# Editing a helical minibinder against YALI0E21219p

The binder covers a surface of YALI0E21219p where a short helix meets strands and loops, mixing nonpolar side chains, exposed backbone and charges. All structures and binding outcomes here are computed, not measured.

Target sequence: MAKVSCDVSSSRRKSRKAHFSASSAERRILMSAPLSKELREKYKIRSLPIRKDDTVTVARGAYKGREGKVSQVYRLKFSVQVNSVSKDKASGAAVPVNFNASKLLITSLNLDADRKALIKRKSGVDCE

Starting binder: GREERRIRRVLIRRVRYLIREVREIRRRNPGNSRKARRARRILRMLYRLLRMLRRKKSSVPVEFRYFIRIYEEVQRL

The two are predicted to dock like this:
């Protein structure tokens, strides 16, 4: 038997089917950040998926203690950027720092209708 | 695939974060209260999941579902 060529096509199709899939709500859990003690007591929730315009404090790492507003949430990269936190390159240009959401602490929530509904669904607390 | 490796890395980071959080909850609730017992059980699940992630013995969808179960348990602590 000279060669087995029959599996090349099958392998390519199986490779394409290895893509991870989960609901968007479940994937957002990977982007959750803990709430401050005040917010936990107010909303009876320990953490929420982080949103643009949430106010956060960096809880761990080299930038611990820095506060700022979330400027970007990159779900494909699982990264969060904060307005007031950047680092300087040798050229003098400021470059945003990417954070894992688990290193951030939410101190103020961006409350829109969807966020209020999420809070009510998770803990039963009505928001204003 | 590349996406699966990225997700597994994120899961490892989040599991390590939850271990720290639940250990703190356990420290603040000494003895054998309901919260203390739940915290110990959740820690066992977290360490089990961490081993699964590091050994790559299971698939990412299975690891992710287990993480969601644990995450929900932590929210109720």
């Amino acid at each position: 038997m000279a060669k087995v060529s029959c599996d090349v096509s099958s392998s390519r199709r199986k490779s394409r089917k290895a893509h991870f899939s989960a609901s968007s709500a479940e994937r957002r859990i990977l982007m959750s950040a803990p709430l401050s003690k005040e917010l936990r007591e107010k909303y009876k929730i320990r953490s929420l998926p982080i949103r643009k315009d949430d106010t956060v404090t960096v809880a761990r790492g080299a930038y611990k203690g820095r506060e700022g507003k979330v400027s970007q949430v990159y779900r494909l990269k699982f990264s969060v950027q904060v307005n007031s936190v950047s680092k300087d390159k040798a050229s003098g240009a400021a470059v945003p720092v990417n954070f894992n959401a688990s290193k951030l602490l939410i101190t103020s929530l961006n409350l829109d209708a969807d966020r209020k509904a999420l809070i009510k669904r998770k803990s039963g607390v009505d928001c204003e | 695939g590349r996406e699966e490796r990225r997700i597994r890395r994120v899961l490892i980071r989040r599991v390590r974060y939850l271990i720290r959080e639940v250990r703190e909850i356990r420290r603040r609730n000494p003895g054998n209260s309901r919260k203390a017992r739940r915290a110990r059980r959740i820690l066992r699940m977290l360490y089990r999941l961490l081993r699964m992630l590091r050994r790559k013995k299971s698939s990412v969808p299975v690891e992710f579902r287990y993480f969601i179960r644990i995450y929900e348990e932590v929210q109720r602590l």

The 77-residue minibinder meets the target through helices 1 and 3. Each trial edits the baseline, the best design so far.

## Trial 1: E21→N

Binder E21, in helix 1, forms salt bridges with target R40 and R46. Is the asparagine variant a weaker or stronger partner?

Prediction: Weaker. N21 makes no lasting contact, probably because this short, neutral side chain offers nothing in place of the charge pairing.

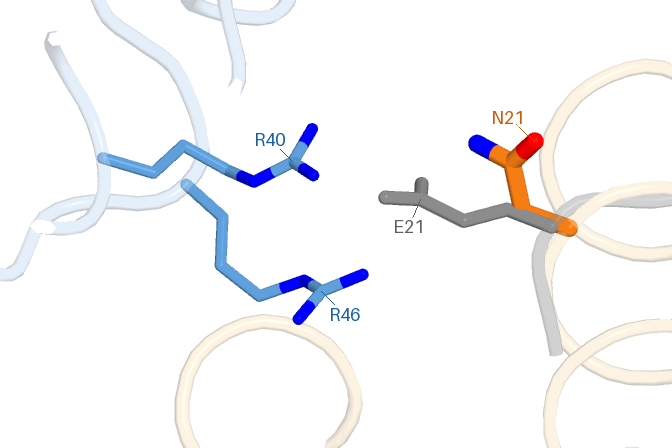
E21→N beside target R40 and R46, with the old side chain gray, the new one orange and target residues blue. Here and below, any dashes link polar atoms that lie close in one sampled model; a bond that most other predictions lack is treated as absent in the text.

## Trial 2: R14→Q

Binder R14, in helix 1, rests on target L30 and S32 and hydrogen-bonds to their backbone. Keep or toss, binding-wise?

Prediction: Keep; binding improves greatly, making this the baseline. Q14 retains the backbone bonds and L30 packing. Binder Y17 gains a hydrogen bond to target R40, F67 packs against target I29, and E72 pairs with target K122. A smaller, uncharged donor may seat better on this arginine-rich surface.

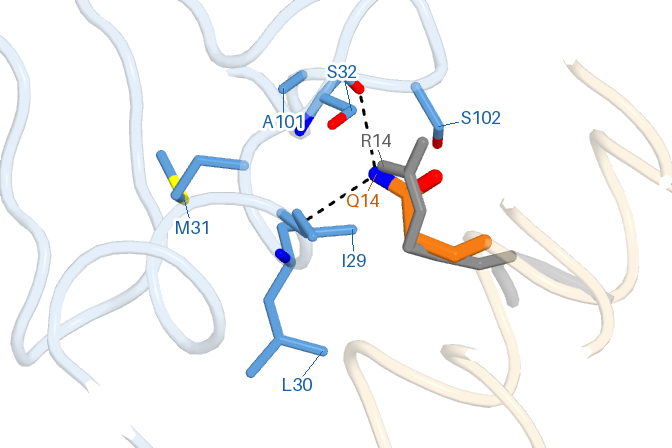
R14→Q with target L30, S32 and their neighbors.

## Trial 3: R6→M/E21→M/Y71→L

Binder R6 lies against target F78, and E21 pairs with target R40 and R46. Y71, in helix 3, covers target I29 and S32 and hydrogen-bonds to S32 and S47. Upgrade or downgrade?

Prediction: A large downgrade, with no reliable pose. Leucine cannot supply tyrosine's hydrogen bonds, but the edits' effects cannot be separated.

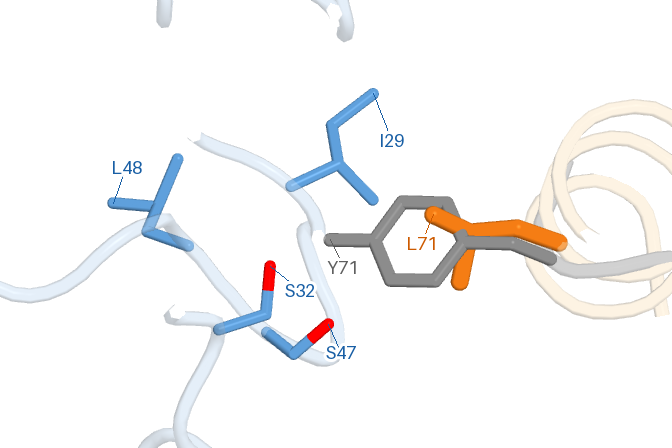
Y71→L overlaid on the baseline pose near target I29, S32 and S47.

## Trial 4: F67→G

Binder F67, in helix 3, packs against target I29. Does glycine make a weaker or stronger partner?

Prediction: Much weaker, and the binder finds no convincing placement. Glycine removes the aromatic ring and tends to loosen helices, so both packing and fold may suffer.

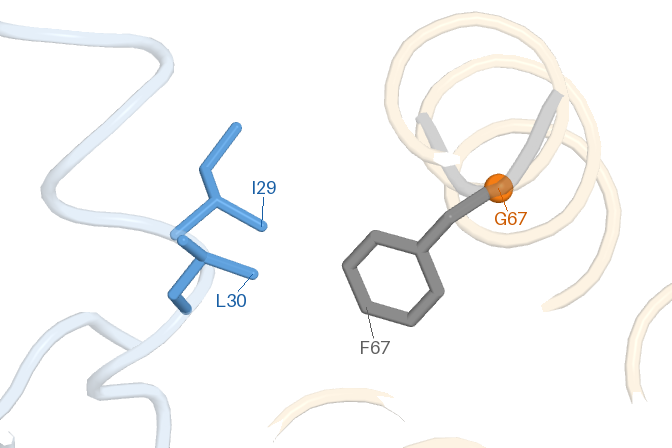
F67→G overlaid on the baseline pose beside target I29 and L30.

## Trial 5: R6→D/F64→W/E72→R

Binder R6 touches target F78. In helix 3, F64 nestles among target F20, A22, E26 and L30, while E72 pairs with target K122. Keep or toss?

Prediction: Toss; binding worsens sharply. D6 only grazes F78, W64 trades A22 and E26 for target R27, and R72 pairs with E26 instead of K122. The new contacts seem poor compensation.

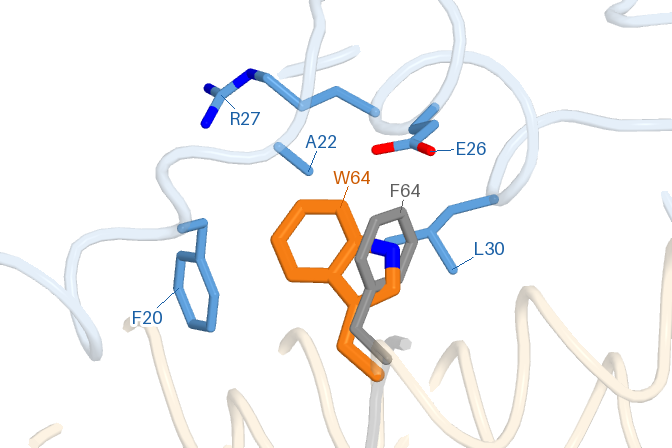
F64→W among target F20, A22, E26, R27 and L30.

## Trial 6: Q14→E/F67→Y/Q75→V

Binder Q14 bonds to the backbone of target L30 and S32, and F67 touches target I29. Q75, late in helix 3, hydrogen-bonds to the backbone of target R46 and S47 and to the S47 side chain. Upgrade or downgrade?

Prediction: A steep downgrade, without a dependable pose. Neither glutamate nor valine can donate glutamine's side-chain hydrogen bonds, which may contribute.

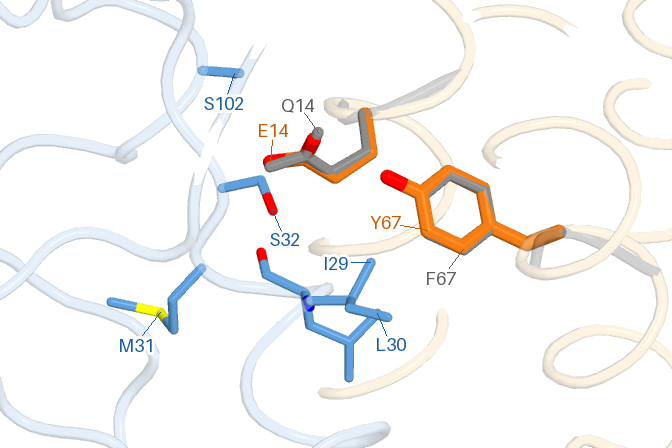
Q14→E and F67→Y overlaid on the baseline pose near target I29, L30 and S32.

## Trial 7: E21→Q/R48→V/Q75→N

Binder E21 pairs with target R40 and R46, R48 in helix 2 brushes target V4, and Q75 bonds to target R46 and S47. Weaker or stronger?

Prediction: Far weaker. Q21 and V48 make no lasting contacts, and binder Y17 loses its bond to R40. N75 keeps the backbone bonds but misses the S47 side chain. These losses plausibly add up.

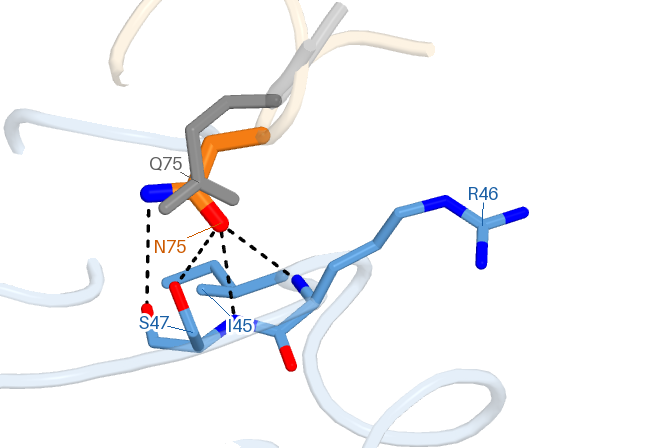
Q75→N beside target I45, R46 and S47.

## Trial 8: R20→S/F67→I/E72→I

Binder R20, in helix 1, lies against target R60 despite their like charges. F67 touches target I29, and E72 pairs with target K122. Keep or toss?

Prediction: Toss; binding is much worse and the pose uncertain. Any relief from repulsion is perhaps outweighed by losing the ring and salt bridge.

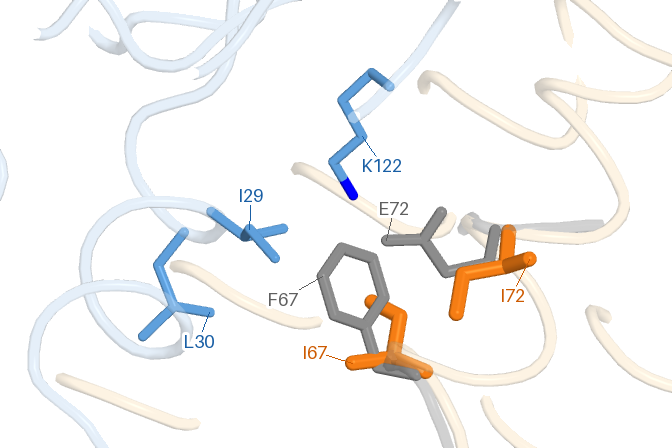
F67→I and E72→I overlaid on the baseline pose near target I29, L30 and K122.

## Trial 9: Q75→V

Binder Q75 hydrogen-bonds to target R46 and S47. Is valine, by itself, an upgrade or a downgrade?

Prediction: A major downgrade. The binder adopts a different pose, with V75 against target S32, A33, P34 and S102. Glutamine's bonds probably help hold helix 3 in register.

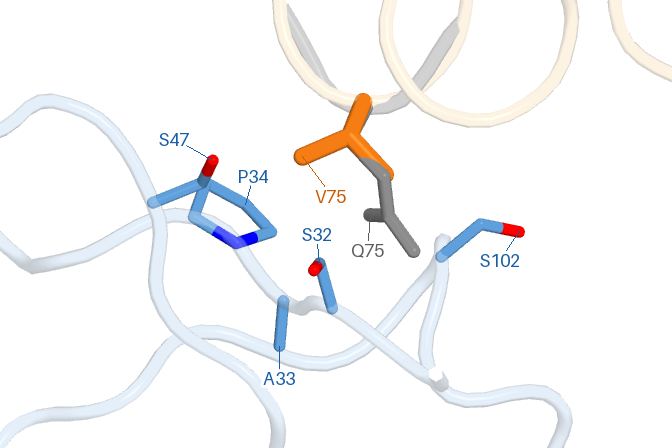
Q75→V near target S32, A33, P34 and S102, with the old binder overlaid on the new pose.

## Trial 10: R48→E/F67→M/Y71→E

Binder R48 skims target V4, F67 meets target I29, and Y71 contacts target I29, S32 and S47. Weaker or stronger?

Prediction: Considerably weaker, with no trustworthy pose. Removing neighboring aromatic rings may leave I29 poorly covered, though no edit is isolated.

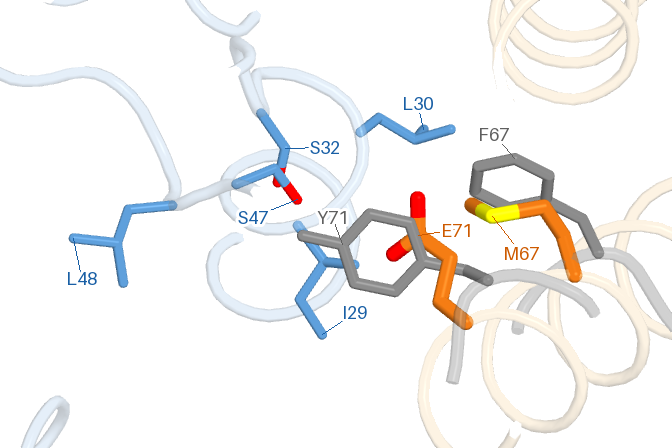
Y71→E and F67→M near target I29, L30, S32 and S47.

## Trial 11: R28→E

Binder R28, in helix 1, has no persistent target contact. Keep or toss the charge reversal?

Prediction: Either; binding is about the same, so the baseline stays. E28 also makes no lasting contact, which likely explains the tolerance.

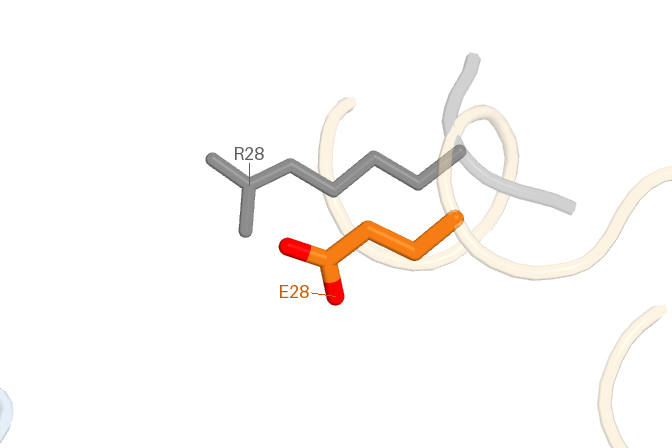
R28→E, with no target residue close enough to draw.

## Trial 12: R48→Q/Y71→I/Q75→W

Binder R48 grazes target V4, Y71 contacts target I29, S32 and S47, and Q75 bonds to target R46 and S47. Upgrade or downgrade?

Prediction: A severe downgrade, and no placement is convincing. Isoleucine lacks the hydroxyl and tryptophan the amide, probably disrupting the bonding around S47.

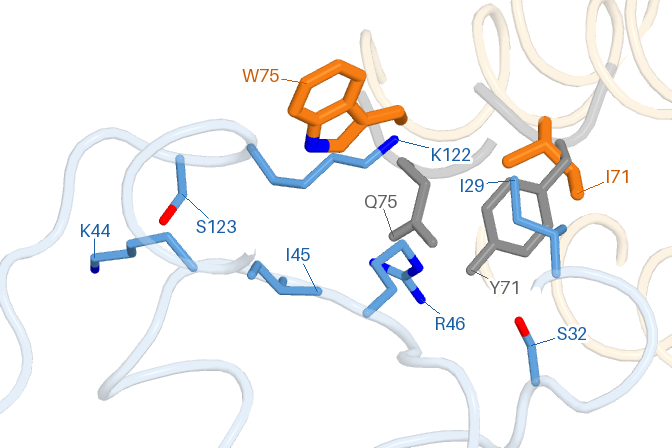
Q75→W and Y71→I overlaid on the baseline pose near target I29, S32 and R46.

## Trial 13: E72→L

Binder E72 forms a salt bridge with target K122. Does leucine make a weaker or stronger partner?

Prediction: Weaker. L72 has no stable contact, and binder Y17 loses its bond to target R40. The charge pair seems to help steady the pose.

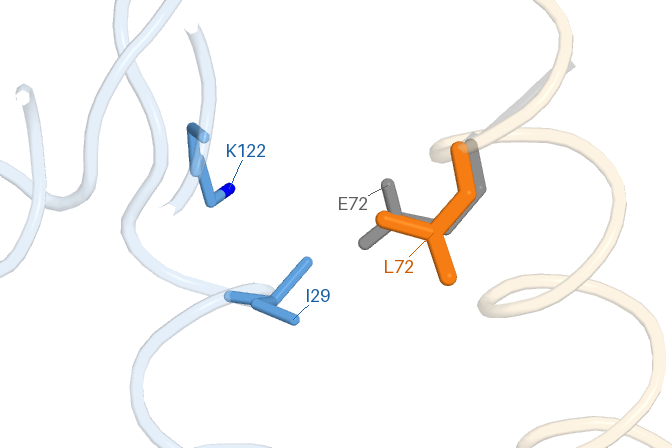
E72→L with target I29 and K122.

## Trial 14: V10→Q/E24→I/P61→G

In helix 1, binder V10 packs against target L30 and F78, while E24 has no regular contact. P61, in helix 3, brushes target H19 and F20. Keep or toss?

Prediction: Keep; binding improves, and all three edits enter the baseline. Q10 preserves the packing and adds hydrogen bonds to target N100 and the L30 backbone. I24 stays out of contact, and G61 grazes F20. The added bonds are a plausible cause, though untested alone.

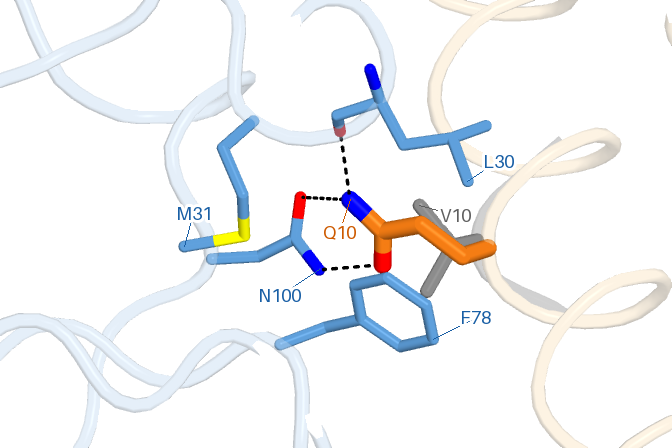
V10→Q with target L30, M31, F78 and N100.

## Trial 15: E3→D/Q10→W/Y71→I

Binder E3, early in helix 1, pairs with target R27. Q10 contacts target L30, F78 and N100, and Y71 contacts target I29, S32 and S47. Upgrade or downgrade?

Prediction: A large downgrade, lacking a reliable pose. Tryptophan may crowd the L30 site, but aspartate's shorter reach or the missing tyrosine could also matter.

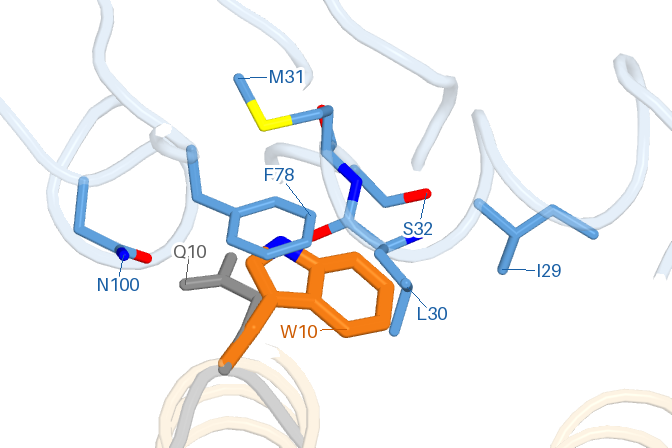
Q10→W overlaid on the baseline pose near target L30, F78 and N100.

## Trial 16: Y17→M/E21→M/I68→L

Binder Y17, in helix 1, lies on target P34 and S102 and bonds to target R40. E21 pairs with target R40 and R46, and I68 in helix 3 touches target I29. Weaker or stronger?

Prediction: Stronger, and all three edits are kept. M17 spreads across target S32, A33, P34 and S102, M21 packs against P34 and R46, and L68 touches target E26 as well as I29. Binder R20 gains a bond to the S102 backbone, although binder K35 now sits near the like-charged R46. Broader packing apparently can replace E21's salt bridges, though the credit belongs to the set.

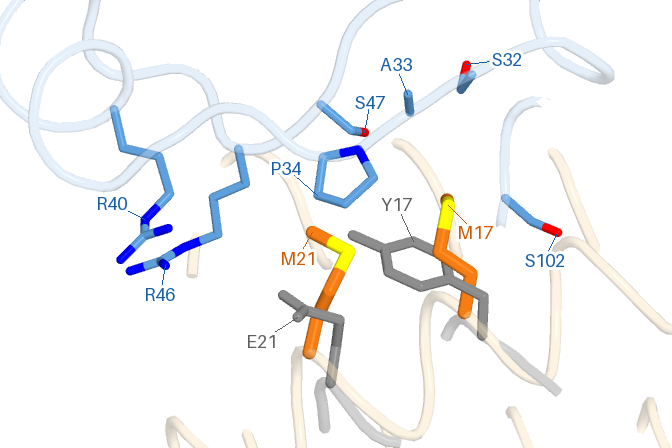
Y17→M and E21→M near target S32, A33, P34, R40, R46 and S102.

## What this target wants

The best design carries R14→Q, V10→Q/E24→I/P61→G and Y17→M/E21→M/I68→L. It has a confidently modelled interface and is predicted to bind far better than the start.

Final binder: GREERRIRRQLIRQVRMLIRMVRIIRRRNPGNSRKARRARRILRMLYRLLRMLRRKKSSVGVEFRYFLRIYEEVQRL

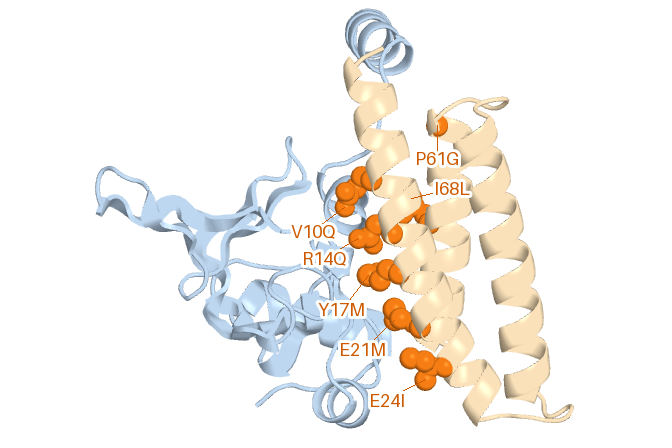
The final complex, with the target pale blue, the binder pale orange and changed side chains as orange spheres.

On binder helix 1, the predictions favor glutamines at 10 and 14, bonding to the target backbone around L30 and S32. Methionines at 17 and 21, alongside L68, suit the area around target P34.

On helix 3, they favor keeping F64 and F67 against the nonpolar patch of target F20, I29 and L30. Binder Y71 and Q75 supply hydrogen bonds around target S47, and E72 supplies an acid for target K122.

The predictions argue against glycine at binder position 67, valine at 75, leucine at 72 and asparagine at 21. Every variant replacing Y71 also fares badly, though always with other edits present.